User: A proline set within a helix marks this site on a DUF2249 domain-containing protein from Pseudomonadota. What does the surface around it want from a 70-residue minibinder?

Target: MQRRLDLRGLPPPQPMECILAALATLPPGGRLFALTPMRPLPLLSMLEADGFRWRLRDLQGGGTALRIRHAQPAQA

Starting binder: DELRELPEDLSSRQIGDVFRAALEAYQAARARGEPGITRDDLRRILRARGHERYLDEFARVLVRNGIVAP

Computed backbone of the complex, before any changes:
């Protein structure tokens, strides 16, 4: 299941706040897709620290597409 | 990677800790009706973690991201 957010109309740091709030309720195996007005470097650093995986792509004409999911768990 | 704007000798955990502390301070400042945290607020956050020498680097990123007031 993938949750989708278009945050390109929001002033910083609101896009980052929205993404963090959405991630707080993201179930394991869930994915978040977000469009942001710019690369959210502070967010990406926090995601790395919290064990999320992410990929981004710059959009033609400005903005960024960001995909986020939980890091794959090690098998028990 | 795209995170090379920040000090290379700090780990992702160290950098993420600073940004998380700055975001939390930002949210408190907004609750008080302020537009964001100050450069001095960021200096204190960095000093507490031993990273004050990187104030300019962190400030540049955090001003761009709306957390530190210009």
């Amino acid at each position: 299941m993938q949750r989708r957010l278009d945050l390109r109309g929001l002033p910083p740091p609101q896009p980052m706040e929205c993404i963090l709030a959405a991630l707080a309720t993201l179930p394991p195996g869930g994915r978040l897709f977000a469009l942001t007005p710019m690369r959210p470097l502070p967010l990406l650093s926090m995601l790395e620290a919290d064990g999320f995986r992410w990929r981004l792509r710059d959009l033609q004409g400005g903005g960024t597409a960001l995909r986020i999911r939980h890091a794959q768990p090690a098998q028990a | 990677d795209e995170l090379r704007e920040l000090p290379e000798d700090l780990s992702s955990r160290q950098i993420g800790d600073v940004f998380r502390a700055a975001l939390e301070a930002y949210q408190a400042a907004r609750a008080r009706g302020e537009p964001g945290i100050t450069r001095d607020d960021l200096r204190r956050i960095l000093r507490a973690r031993g990273h004050e020498r990187y104030l300019d680097e962190f400030a540049r990123v955090l001003v761009r991201n709306g957390i530190v007031a210009p």

Model: That proline, target Pro42, meets binder Phe19, Val61 and Asn65. All structures and binding outcomes here are computed by a model, not measured. Each mutant is made from and compared with the incumbent, the best design so far.

User: What does I15R do in the binder's first helix?

Model: It comes out ahead in the prediction and is kept. Ile15 only grazes target Ser45, while arginine also brushes Glu48. A positive charge near that carboxylate may help, though no salt bridge appears.

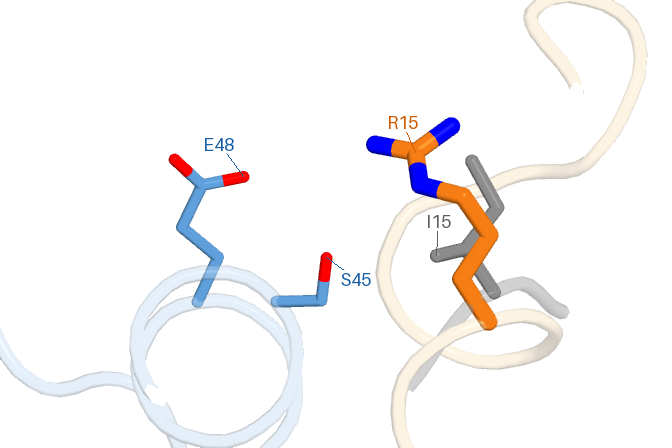
I15R beside target Ser45 and Glu48, with the old side chain gray, the new one orange and target residues blue. In every panel, a dashed line is a polar contact in that particular model; some don't hold up in repeat predictions, and the text doesn't count them.

User: And E8K, in the loop before that helix?

Model: Predicted binding is about the same, so Glu8 stays. Neither side chain makes lasting contact with the target.

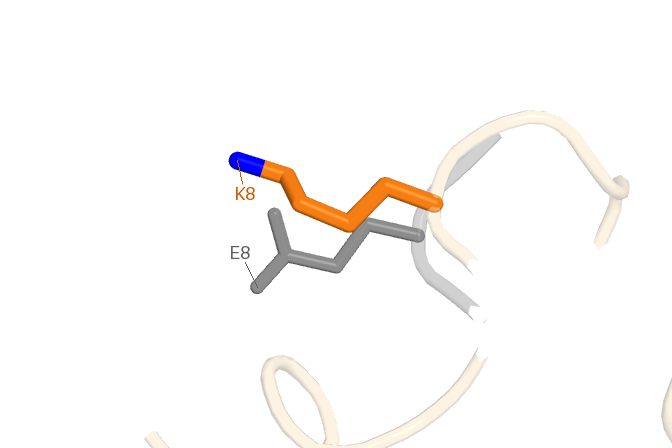
E8K, with no target residue near enough to draw.

User: What about Y26F/I67V, in the first helix and the closing loop?

Model: This mutant is predicted to bind more tightly and becomes the incumbent. Both positions still rest against target Pro13, having shed a hydroxyl and a methyl group respectively, and binder Arg30 gains a salt bridge to target Glu17. Trimming may let the helix settle better, but neither change can be credited alone.

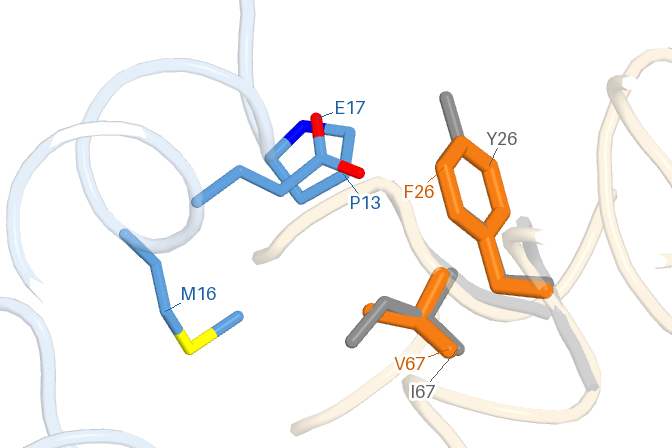
Y26F/I67V near target Pro13, Met16 and Glu17.

User: How does N65H fare, in the third helix?

Model: The predicted effect is positive, and the change carries forward. Asn65 lies against target Met38 and Pro42; histidine keeps both and adds Pro40. Its flat ring plausibly covers this proline-rich patch better than a small amide.

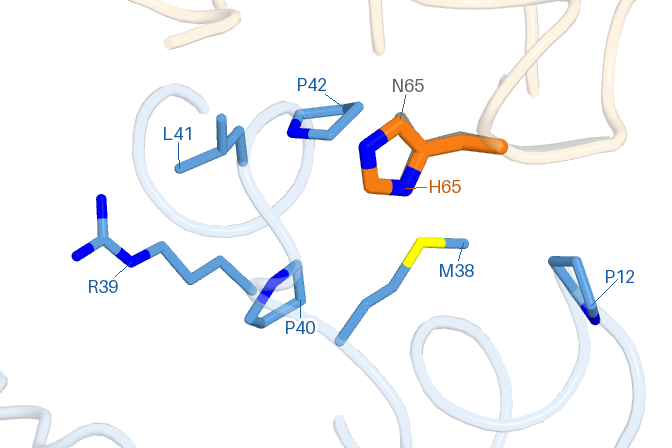
N65H among target Met38, Pro40 and Pro42.

User: What does E8K do on this new background?

Model: Here it comes out behind in the prediction and is dropped. Position 8 still has no stable target contact, so nothing local explains the result. Elsewhere the interface rearranges, with binder Ser12 losing its hydrogen bond to target Glu48 and binder Phe19 leaving target Met46.

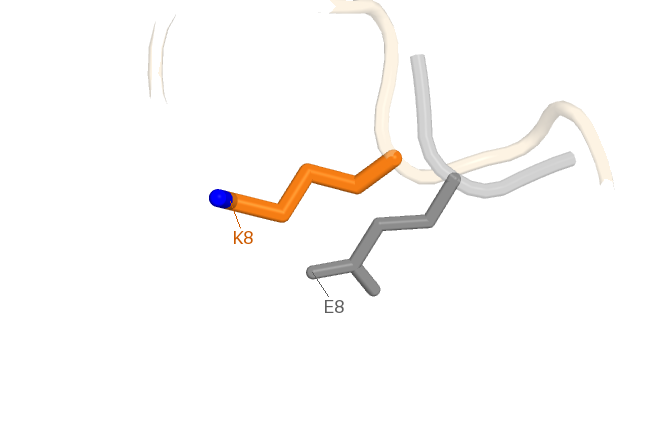
E8K, with no target residue within drawing range.

User: And H65I, back in the third helix?

Model: It is predicted to bind much more weakly, so His65 stays. Isoleucine retains target Pro42 but gives up Met38 and Pro40. Even asparagine reaches Met38, which suggests that shape matters more here than hydrophobicity.

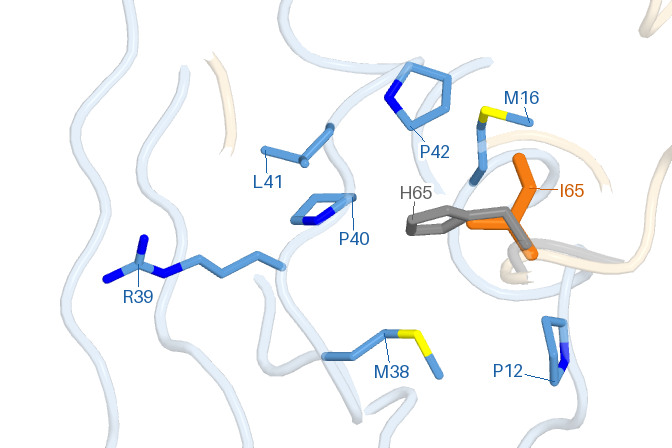
H65I with target Met38, Pro40 and Pro42.

User: What happens with L23F, midway along the first helix?

Model: It falls far behind the incumbent in the prediction. Leu23 sits against target Pro13 and Glu17, whereas phenylalanine meets Met16, Glu17 and Leu20. Binder Val67 also loses target Pro13, and binder Gln27 its hydrogen bond to target Glu17, as though the bulkier ring displaces its neighbours.

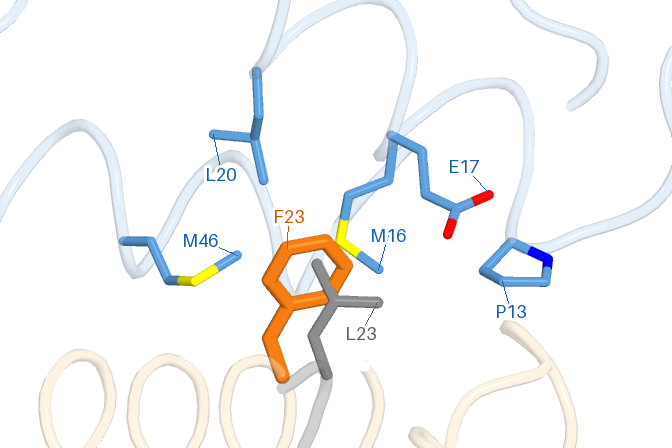
L23F amid target Pro13, Met16, Glu17 and Leu20.

User: How about E2M/F19M, in the opening loop and first helix?

Model: The predicted effect is negative, and neither is kept. Glu2 by now contacts target Leu41, and methionine adds Leu44 and Trp54. Met19 keeps the ring's target partners, Pro42, Ser45 and Met46, but is more flexible. Binder Ser12 and Gln27 lose their hydrogen bonds, and either change could be responsible.

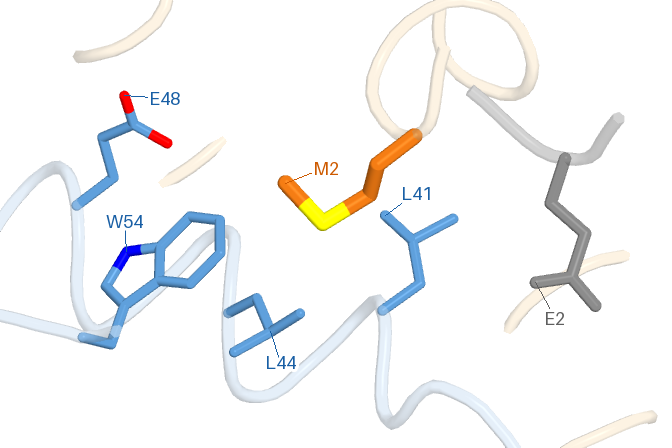
E2M near target Leu41, Leu44 and Trp54, with the old binder laid onto the new pose.

User: And E2R by itself?

Model: Much weaker binding is predicted, so Glu2 remains. Arginine trades target Leu41 for Arg39, Trp54 and Leu56, bringing like charges together. Binder Ser12, Phe19 and Leu23 lose target Glu48, Met46 and Pro13 respectively, so a shifted pose may contribute too.

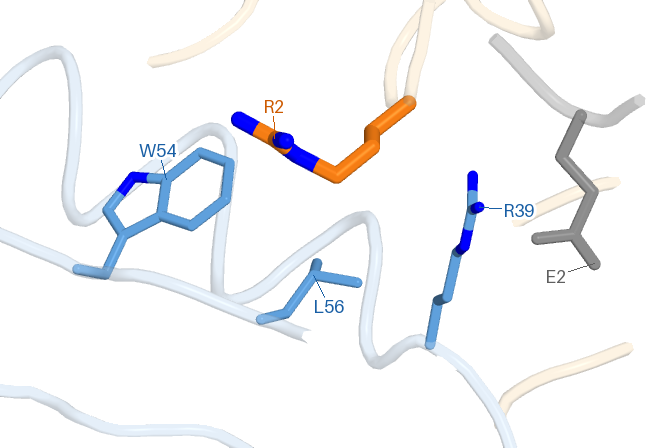
E2R near target Arg39, Trp54 and Leu56, with the old binder overlaid on the new pose.

User: What of L3R/R20W, also in the opening loop and first helix?

Model: The pair has a large negative predicted effect and is discarded. Leu3 only skims target Leu41 and Ser45, while arginine leans on Leu41 and Trp54. Trp20 touches target Met46 and Asp50 but cannot replace Arg20's salt bridge to that aspartate. The lost bridge is a likely cost, though it is not isolated.

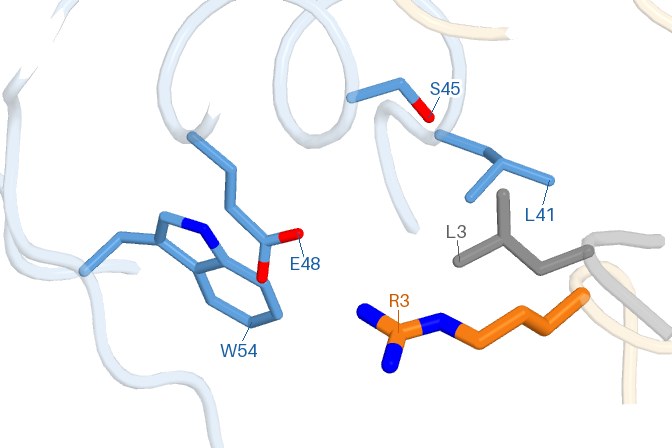
L3R beside target Leu41, Ser45 and Trp54.

User: What does F19Y/L23A do within the first helix?

Model: It comes out far behind in the prediction, leaving the incumbent in place. Tyr19 holds target Pro42 and Ser45 but loses Met46, while Ala23 contacts Met46 instead of target Pro13 and Glu17. The added hydroxyl, the shortened side chain or both may spoil the nonpolar centre of the interface.

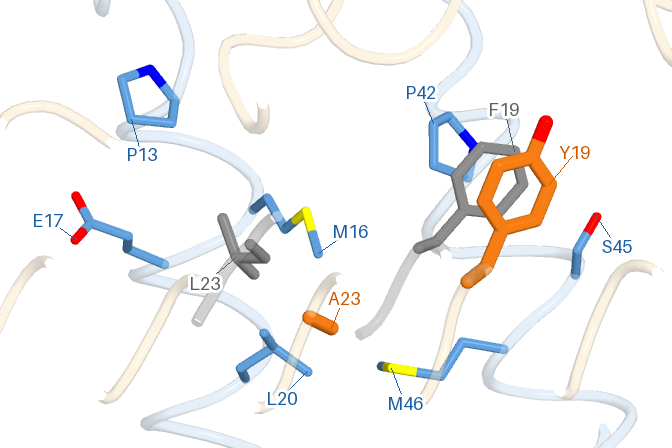
F19Y/L23A facing target Pro13, Glu17, Pro42, Ser45 and Met46.

User: And L3E, in the opening loop?

Model: The prediction is essentially level, and Leu3 stays. Light contact with target Leu41 persists while that with Ser45 disappears, consistent with a peripheral position.

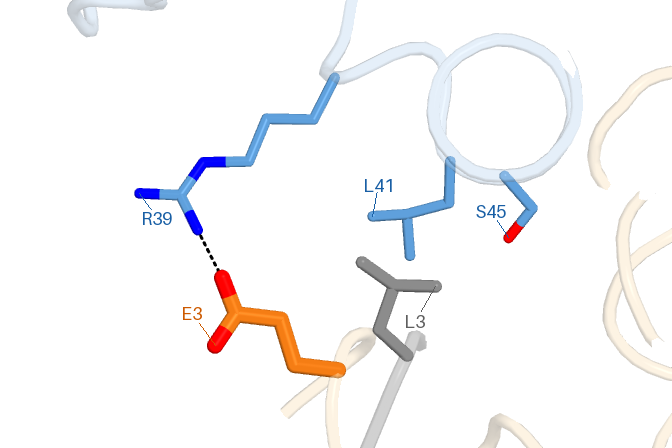
L3E near target Arg39, Leu41 and Ser45.

User: Next door, what about E2F?

Model: This mutant is predicted to bind far more weakly and is set aside. Phenylalanine extends beyond target Leu41 to Arg39, Leu44 and Leu56, but binder Ser12, Phe19 and Leu23 suffer the same losses as with E2R. Charge repulsion cannot explain both results. Each replacement at position 2 may instead gain local contacts at the expense of the overall fit.

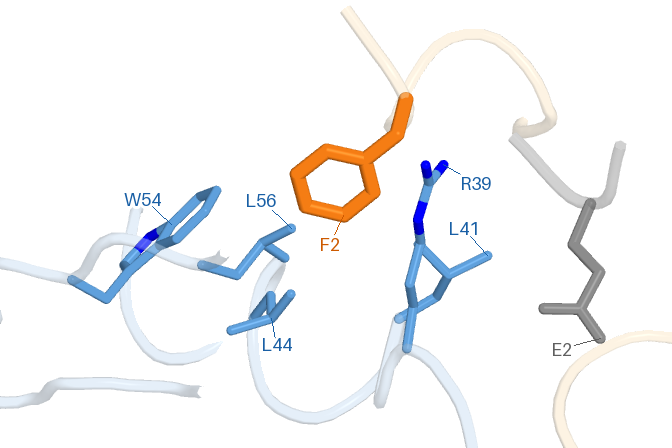
E2F against target Arg39, Leu41, Leu44 and Leu56, with the old binder superimposed on the new pose.

User: How does S12M/R13Y do, at the start of the first helix?

Model: It trails the incumbent in the prediction. Methionine touches target Glu48 without serine's hydrogen bond, and tyrosine settles on target Ala49, which Arg13 hardly reaches. The extra packing may not repay the lost polar bond, though the changes cannot be separated.

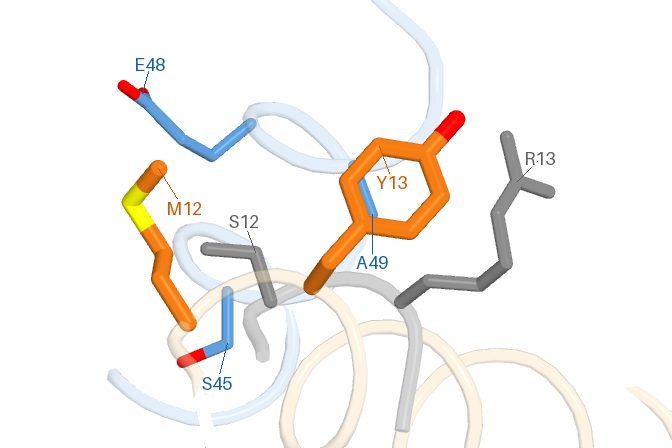
S12M/R13Y alongside target Ser45, Glu48 and Ala49.

User: And R20A/F26Y, further along that helix?

Model: The predicted effect is strongly negative, so neither carries forward. Alanine loses the salt bridge to target Asp50 and most of the contact with Met46, while Tyr26 stays on target Pro13. That points toward the missing arginine, but the restored hydroxyl may also cost something.

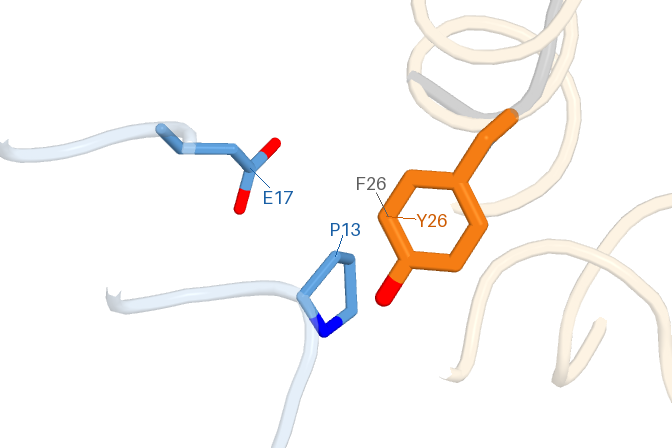
F26Y next to target Pro13 and Glu17.

User: What about Q27H/G66Y, in the first helix and closing loop?

Model: Predicted binding is much weaker, and the incumbent stands. His27 keeps glutamine's hydrogen bond to target Glu17 and presses against that residue. Tyr66 lies on target Pro12, where glycine only skirts Pro12 and Pro13. Binder Arg30 loses its salt bridge and binder Glu2 leaves target Leu41, perhaps through crowding by either new ring.

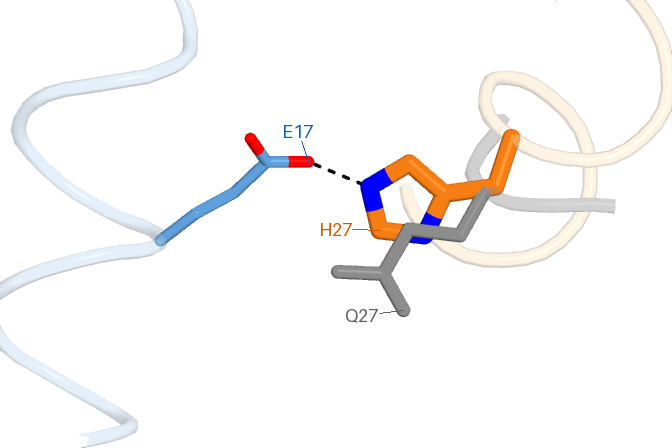
Q27H beside target Glu17.

User: What does R30K do, late in the first helix?

Model: It comes out behind in the prediction, so Arg30 stays. Lysine keeps the charge, yet the salt bridge to target Glu17 fades to a glancing contact. Arginine's longer reach and broad guanidinium group probably matter.

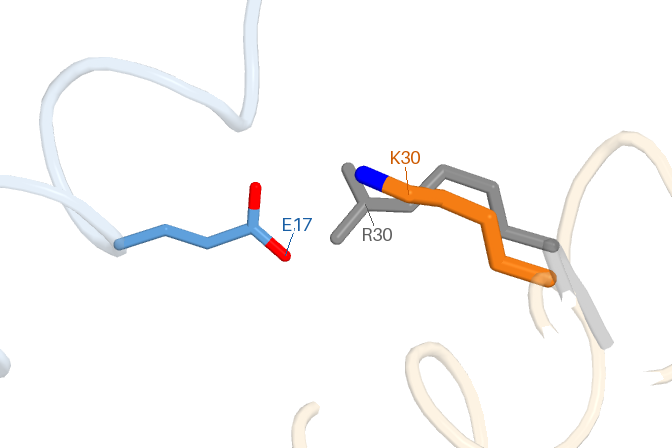
R30K opposite target Glu17.

User: Which design is best overall?

Model: I15R/Y26F/N65H/I67V, which is predicted to bind far more tightly than the start and has a confidently modelled interface.

Its sequence: DELRELPEDLSSRQRGDVFRAALEAFQAARARGEPGITRDDLRRILRARGHERYLDEFARVLVRHGVVAP

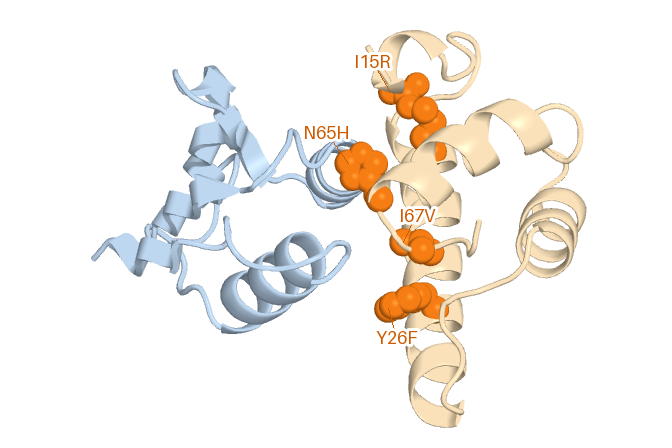
The final complex, with the target pale blue, the binder pale orange and side chains that differ from the start as orange spheres.

User: So what does this target want from a binder?

Model: The predictions favor closely fitted cover for its prolines and methionines. Binder Phe19 spans target Pro42, Ser45 and Met46, supported by binder Val61, and a histidine ring at binder position 65 covers target Met38, Pro40 and Pro42. Target Pro13 takes the binder's nonpolar Leu23, Phe26 and Val67.

Around that centre, they favor polar partners for the target's acids: binder Arg20 for Asp50, binder Gln27 and Arg30 for Glu17, and binder Ser12, with Arg15 nearby, for Glu48.

They argue against isoleucine at binder position 65, phenylalanine at 23, lysine at 30 and larger replacements for binder Glu2. Above all, they discourage gaining new contacts at the price of existing salt bridges, hydrogen bonds or proline packing.